The target is endoribonuclease YbeY from an unclassified Candidatus Omnitrophota organism.

Target sequence: MKIDIQNLQNIEKIDKNKIIECAGHVLKAMAEDDAELSLVLVNDMYIRNLNWKYRQKNSATDVLAFPMRDSRRLSGSILGDVVISVETAKREAKKRKKDFQEEFNLYFVHGILHLLGYDDEKPRARKKMKTKEKELMESLCNSRVS

Starting minibinder: SKEEEKAKKELKEFLKKNKDKPPEELKKLFNEFLEKHRKYRRALIDWIRKKLGPGTPMFAALFVVDEMIKALD

A model of the two together, with the target as the first chain:
């Protein structure tokens, strides 16, 4: 596994070791042990600008994914980019009275699943993706021993 | 190395040749290019990221190939 992390925000202190552990857990669980991905951590304004520039959508979003695998060939070691608004994750964690790292990990798992070809546009696909997200989040929590 | 520099030159020519292709086709061809240059794949990825600058999602730039070409010039 290889993960390239670019931290472009100072709203929340980022623990890179926890990010690497999360990615490793998810990729192992998905049988993608040799995968590579890029993670970019930004604020709300920055992710909105990326959404406009690369997706031609002028909407707020919490996670962007840019998959390198085509929809017909879900193979290859390079998965793509995940972009997360840390500002959104912090706000939602506070709103829900949850740990920031748990909210962040949910966004990251969501992004990785998009890189692996999951989709949330149609109800059946969205339910399948949500079920996998829950499974991965639960196994991530159970594997943490402190 | 001379072989790594040759791979970088070939990448620039690849992007220019394929700049008008749809993004899905370009992704396929880009993956094939990286596989052809498997020995230098990491170096090519690191070089592209450095040239695009901080905060540009590297694979998102394939959706606006002219910007990637300009950065690598």
């Amino acid at each position: 596994m290889k993960i390239d992390i670019q931290n472009l925000q100072n709203i929340e202190k980022i623990d890179k070791n926890k990010i690497i552990e999360c990615a490793g857990h998810v990729l192992k669980a998905m049988a993608e042990d040799d995968a590579e991905l890029s993670l970019v951590l930004v604020n709300d304004m920055y992710i909105r600008n990326l959404n406009w520039k690369y997706r031609q959508k002028n909407s707020a979003t919490d996670v962007l994914a840019f998959p390198m695998r085509d929809s017909r060939r879900l193979s290859g070691s390079i998965l793509g980019d995940v972009v997360i608004s840390v500002e959104t994750a912090k706000r939602e964690a506070k709103k829900r009275k949850k740990d920031f790292q748990e909210e962040f990990n949910l966004y990251f798992v969501h992004g990785i699943l998009h890189l692996l070809g999951y989709d949330d546009e149609k109800p059946r696909a969205r339910k399948k993706m949500k079920t996998k997200e829950k499974e991965l989040m639960e196994s991530l929590c159970n594997s943490r021993v402190s | 190395s001379k072989e790594e520099e040759k791979a970088k030159k070939e990448l620039k020519e690849f992007l220019k040749k394929n700049k008008d292709k749809p993004p899905e086709e370009l992704k396929k061809l880009f993956n094939e290019f990286l596989e052809k240059h498997r020995k230098y794949r990491r170096a090519l990825i690191d070089w592209i990221r450095k040239k695009l600058g901080p905060g540009t999602p590297m694979f998102a730039a394939l959706f606006v190939v002219d910007e990637m070409i300009k950065a690598l010039d």

Every structure and binding effect described here is a computed prediction, not a measurement.

The first variant is N31Q+F59Y+A60K. The binder's Asn31 hydrogen-bonds to the backbone of target Met68. In binder helix 4, Phe59 rests against target Met68, Ile78, Gly80 and Asp81, Ala60 meets target Tyr54 and Phe66, and both backbones bond to Asp81. When these replacements are introduced, the predicted complex is weaker. It has no reliable binding orientation, so contacts cannot identify the cause.

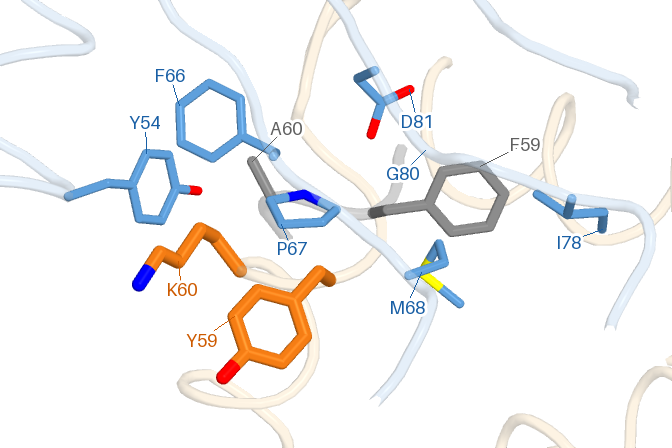
F59Y and A60K near target Tyr54, Phe66, Met68 and Asp81, with old side chains gray, new ones orange and target residues blue. The close-ups each come from a single predicted structure, whose polar contacts are dashed; only those that persist from model to model count as bonds in the text.

E24D+F59Y+A60K repeats the helix 4 pair and shortens the binder's Glu24, which grazes target Asp70. With these changes, the binder is expected to bind less tightly. Its placement is again uncertain, which casts suspicion on the shared pair.

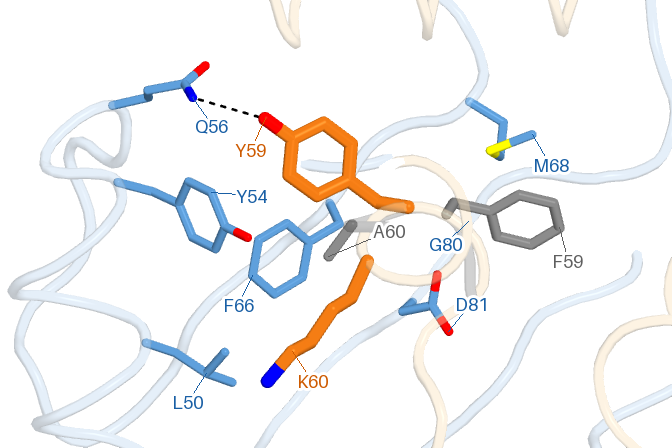
F59Y and A60K with target Leu50, Tyr54, Phe66, Met68 and Asp81.

R41K+F59Y combines the tyrosine with a change in binder helix 3, where Arg41 forms a salt bridge with target Glu36, hydrogen-bonds to Ser77 and leans on Ile78. This variant should bind more tightly than the starting design, and it becomes the parent sequence. Both new residues keep their predecessors' contacts, leaving the gain unexplained. Tyr59 is evidently acceptable, so Lys60 is the likelier source of the earlier trouble.

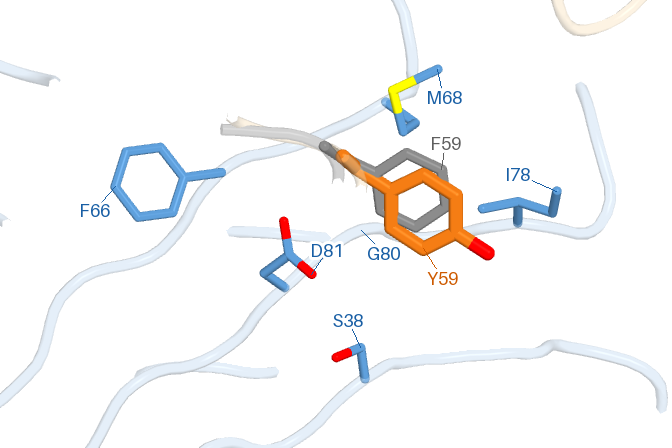
F59Y with target Ser38, Met68, Ile78, Gly80 and Asp81.

L15F+K27R+K41Y changes the binder's Leu15, which has no lasting target contact, Lys41, and Lys27 in helix 2, which bonds to the backbone of target Pro67 and lies against Met68. Applied to the parent sequence, the set is predicted to disfavor binding. The binder shifts, and Arg27 bonds to the backbone of target Arg69 instead. Tyr41 still reaches target Ile78 but loses Glu36 and Ser77. A neutral ring cannot form a salt bridge, which may be part of the cost.

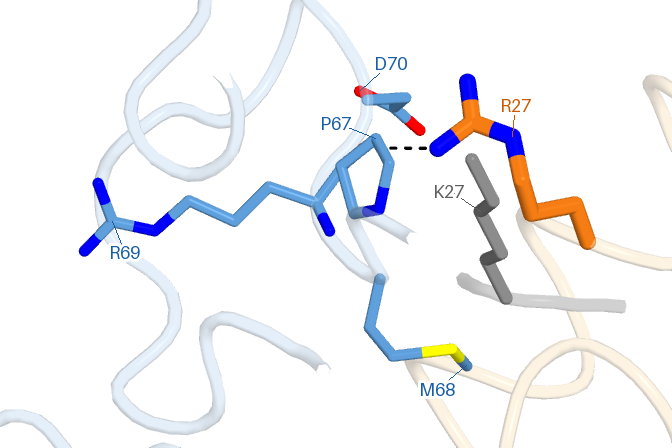
K27R with target Pro67, Met68, Arg69 and Asp70.

K27R+K41H+R49Q revisits two of those sites and replaces the binder's Arg49, the salt-bridge partner of target Asp4. In the models, this combination seems unfavorable to binding. Arg27 loses the bond to target Pro67, His41 makes a hydrogen bond to Glu36 in place of the salt bridge, and Gln49 only brushes target Gln6. Giving up charge pairs with the target's acidic strand residues plausibly hurts.

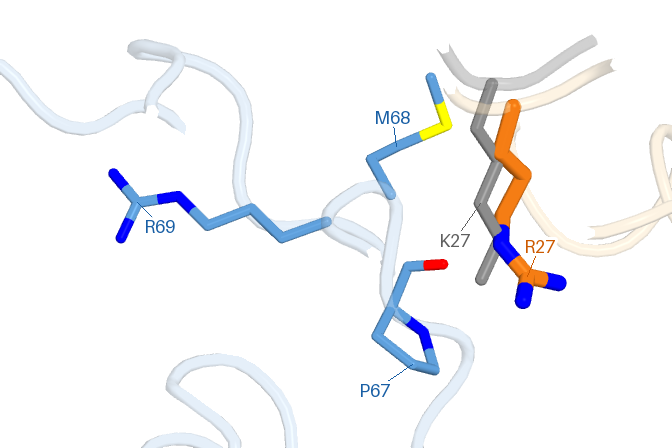
K27R with target Pro67, Met68 and Arg69.

K27R+K50E+Y59F pairs the arginine with a charge reversal at binder Lys50, which has no steady partner, and removes the hydroxyl from Tyr59, beside target Met68 and Ile78. In silico, affinity declines relative to the parent sequence. Positions 27 and 59 keep their contacts, but the binder's Lys41 loses its bridge to target Glu36. Arg27 recurs in these weaker variants, though never alone.

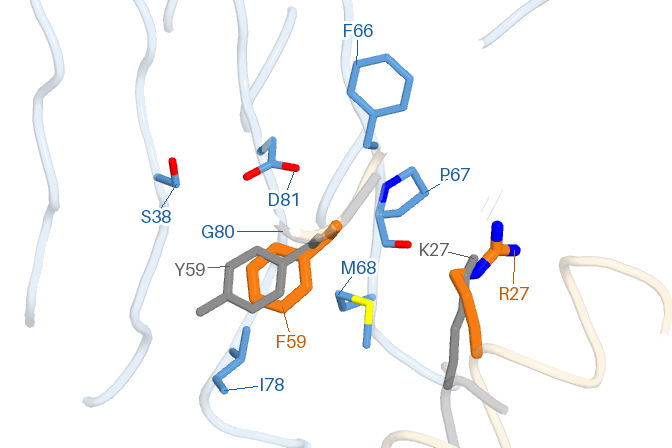
Y59F and K27R with target Phe66, Pro67, Met68, Ile78 and Asp81.

In I45Y+T56S+P57K, the binder's Ile45 starts out against target Ile78, and Thr56 skims target Gln6 and Tyr54. Pro57, in the loop before helix 4, nestles among target Leu50, Tyr54, Phe66, Asp81 and Val83. Once these are replaced, the modelled complex is much weaker, with no dependable arrangement. A charged lysine probably suits that largely hydrophobic patch poorly, although the bulky Tyr45 could also contribute.

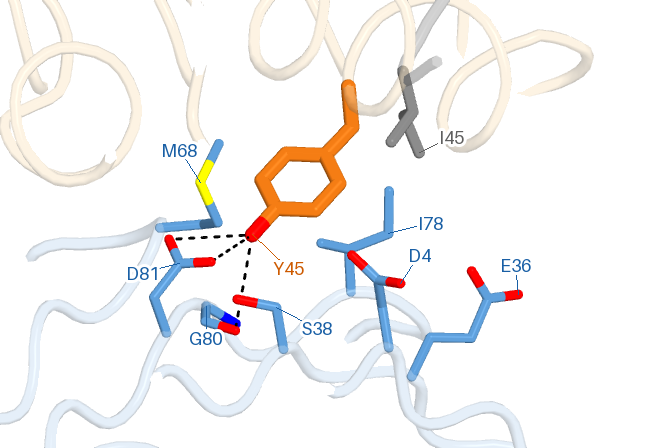
I45Y with target Asp4, Glu36, Ser38 and Ile78.

L34M+R49L+T56H alters the binder's Leu34, lightly touching target Ile78, along with Arg49, paired with Asp4, and the loop's Thr56. With this trio, the binder is expected to bind far less tightly. No trustworthy placement emerges. Leucine cannot pair with an aspartate's charge, but the histidine or methionine might matter as much.

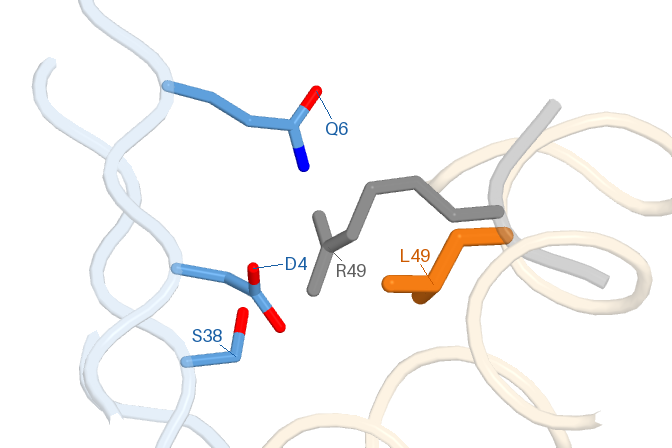
R49L with target Asp4, Gln6 and Ser38, the variant overlaid on the earlier design's pose.

E24D+N31Q+T56V acts on the binder's Glu24, close to the like-charged target Asp70, Asn31, bonded to the Met68 backbone, and Thr56, at the edge of Gln6 and Tyr54. This variant should bind more tightly, and it takes over as the parent sequence. Gln31 bonds to the backbones of target Met68 and Ile78 and touches Gly76, probably because its extra carbon gives the amide more reach. Val56 makes a backbone hydrogen bond to target Gln6, and Asp24 settles against Asp70 despite their charges. E24D and N31Q each appeared earlier in a weaker variant, a reminder that a replacement can be masked by its companions.

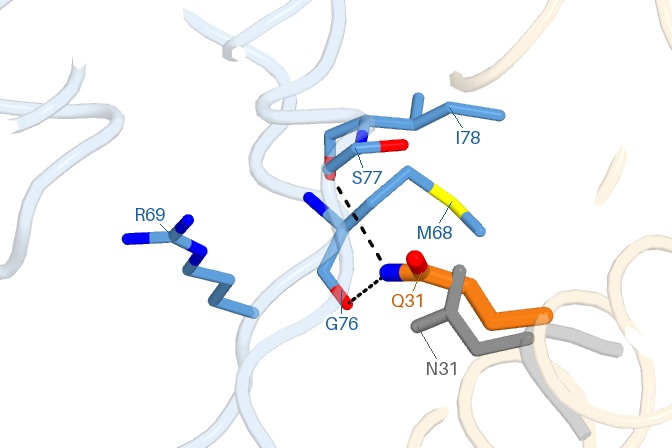
N31Q with target Met68, Gly76, Ser77 and Ile78.

E32A+K41R+P57E trims the binder's Glu32, which makes no steady contact, restores arginine opposite target Glu36, and replaces the proline lying on target Leu50, Phe66, Asp81 and Val83. Applied to the parent sequence, these replacements are computed to disfavor binding strongly. Arg41 keeps the salt bridge but misses target Ser77. Glu57 exchanges all of the proline's packing for a hydrogen bond to target Tyr46. As with lysine, a charged side chain appears to be a poor substitute for a compact nonpolar ring.

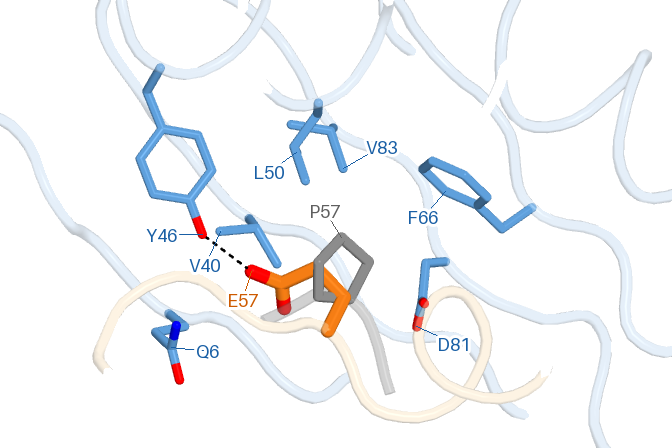
P57E with target Tyr46, Leu50, Phe66, Asp81 and Val83.

W47Y+A60R+V64N changes the binder's Trp47, which has no regular target partner, Ala60, beside target Tyr54 and Phe66, and Val64, also on Tyr54. The set appears favorable to predicted binding and is carried forward. Arg60 keeps the alanine's contacts, while Asn64 only grazes target Lys53 and Tyr54. Elsewhere, the binder's Gln31 and Leu34 close onto target Ile78 and Pro57 gains Tyr54, although Pro57 loses Val83 and Arg49 loses its bridge to Asp4. That rearranged packing may explain the gain, but no single replacement can claim it. Position 60 can evidently hold a long cation, so size and charge alone do not account for the Lys60 results.

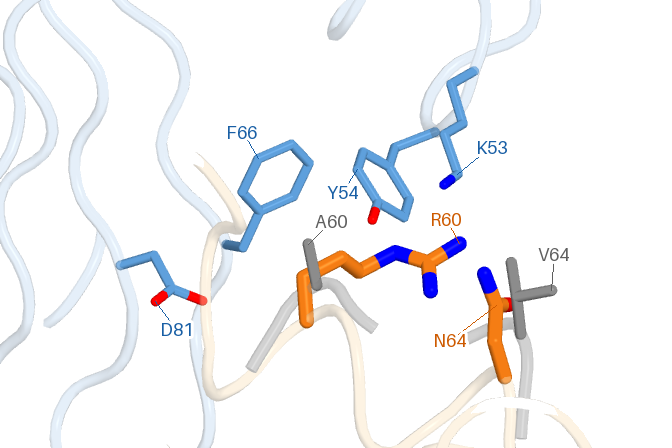
A60R and V64N with target Lys53, Tyr54, Phe66 and Asp81.

I45F+Y59F+R60S enlarges the binder's Ile45, now only skimming target Asp4, Glu36 and Ile78. It also changes Tyr59, whose neighbors now include target Ser38, and Arg60, on Tyr54 and Phe66. In silico, affinity falls far below that of the parent sequence. Phe45 rests on target Ile78 and Phe59 keeps the tyrosine's contacts, but both Ser60 and the binder's Pro57 lose target Tyr54. Uncovering that aromatic ring is a plausible cost.

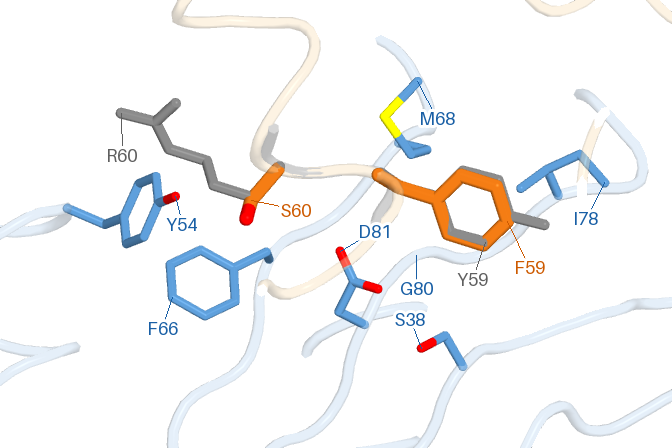
Y59F and R60S with target Ser38, Tyr54, Phe66, Met68 and Asp81.

D24E+G55T+A61F replaces the binder's Asp24, now hydrogen-bonded to target Ser71, Gly55, whose backbone bonds to target Gln6 and Tyr46, and Ala61, just within reach of Tyr54. With these in place, the predicted complex is much weaker. Glu24 loses Ser71, Thr55 keeps only the Tyr46 bond, and Phe61 finds no steady partner. Glycine may allow a loop shape that branched threonine resists, though the losses are spread across the interface.

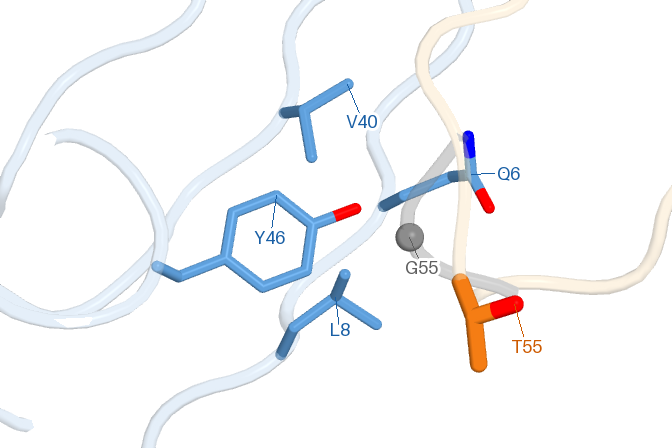
G55T with target Gln6, Leu8, Val40 and Tyr46.

K27Y+M58K removes the binder lysine that bonds to the backbone of target Pro67, and the loop methionine that lies on target Ser38 and bonds to Asp81 through its backbone. The binder is expected to bind far less tightly, and its position becomes uncertain. Tyrosine may be unable to mimic the lysine's flexible reach, or a charge at position 58 may disturb the loop.

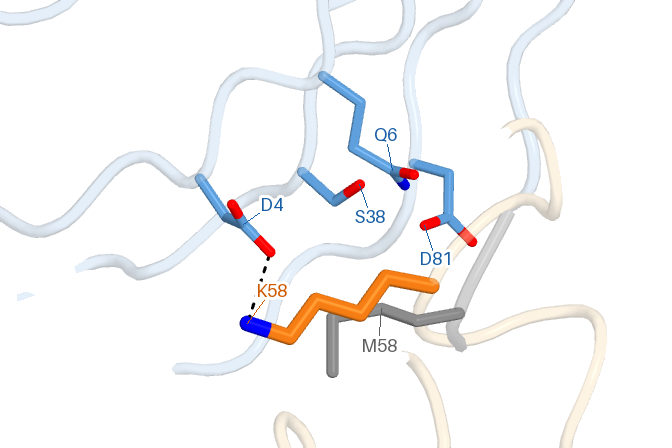
M58K with target Asp4, Gln6, Ser38 and Asp81.

D24E+R60Y+A61V again lengthens the binder residue bonded to target Ser71, and changes Arg60, on target Tyr54 and Phe66, and Ala61, at the rim of Tyr54. This variant should bind much less tightly than the parent sequence. The binder shifts, Glu24 again loses Ser71, and Val61 has no lasting contact. Tyr60 keeps target Tyr54 but gives up Phe66 and the backbone bond to Asp81, suggesting that its rigid ring fits badly. New salt bridges from the binder's Arg49 to target Asp4 and Asp81 do not make up the difference.

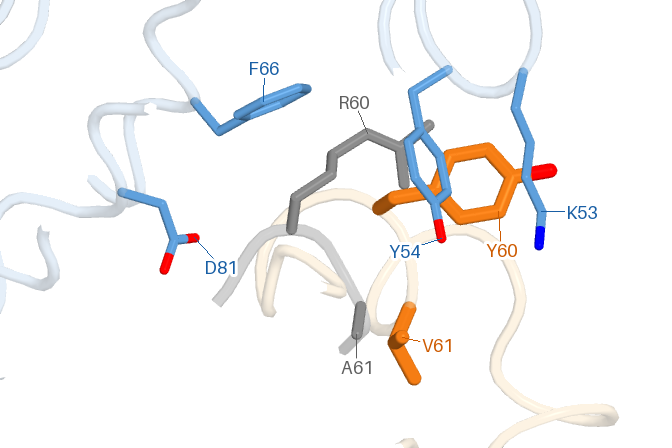
R60Y and A61V with target Lys53, Tyr54, Phe66 and Asp81.

P54Q+P57F+M58K concentrates on the binder's loop. Pro54 brushes target Gln6, Leu8 and Tyr46, Pro57 sits on Leu50, Tyr54, Phe66 and Asp81, and Met58 lies on Ser38. Applied to the parent sequence, these replacements are predicted to disfavor binding heavily, and no convincing arrangement remains. Losing the prolines may loosen the loop, and phenylalanine may be too large for the patch, but Lys58 is also a suspect.

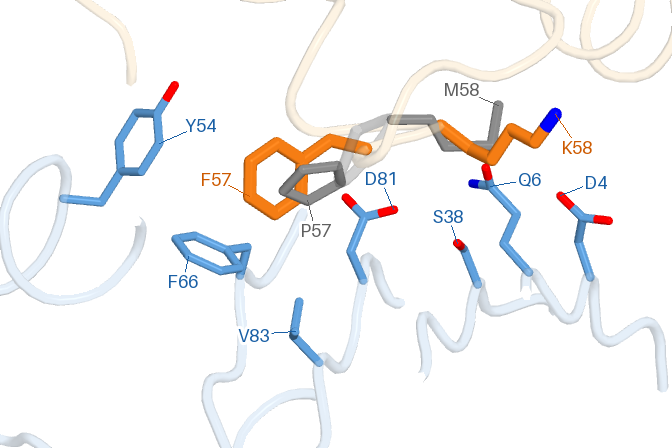
P57F and M58K with target Ser38, Tyr54, Phe66, Asp81 and Val83.

The best design is therefore the parent sequence that emerged from W47Y+A60R+V64N. It differs from the start by E24D+N31Q+R41K+W47Y+T56V+F59Y+A60R+V64N, has a confidently modelled interface, and is predicted to bind far better.

Final minibinder: SKEEEKAKKELKEFLKKNKDKPPDELKKLFQEFLEKHRKYKRALIDYIRKKLGPGVPMYRALFNVDEMIKALD

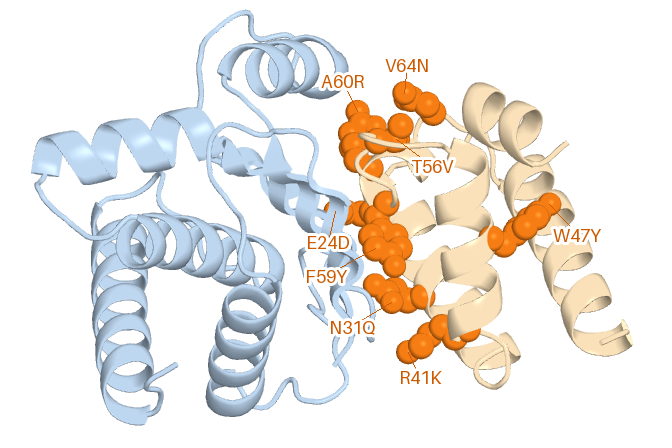
The whole final complex, with the target pale blue, the binder pale orange and side chains that differ from the start as orange spheres.

The predictions favor a binder whose loop and helix 4 present backbone hydrogen bonds to the target: positions 55 and 56 to Gln6, and 58 through 60 to Asp81. The preferred side chains are glycine at 55, a compact proline at 57 on the target's Leu50, Tyr54 and Phe66, methionine at 58, and an aromatic ring at 59, with tyrosine in the best design, against target Met68 and Ile78. Position 60 does best when it reaches both target Tyr54 and Phe66, as arginine does.

Around that center, the models favor lysine at binder position 27 and glutamine at 31 to bond with the target's backbone, a short aspartate at 24 near target Ser71, and positive charges at 41 and 42 facing target Glu36 and Asp4. They disfavor variants that replace Pro57, Lys27 or Arg49, remove the charge at 41, add aromatic bulk at 45, enlarge Ala61, put lysine at 58, or put lysine, serine or tyrosine at 60. Because every replacement was made alongside others, each of these preferences remains an inference.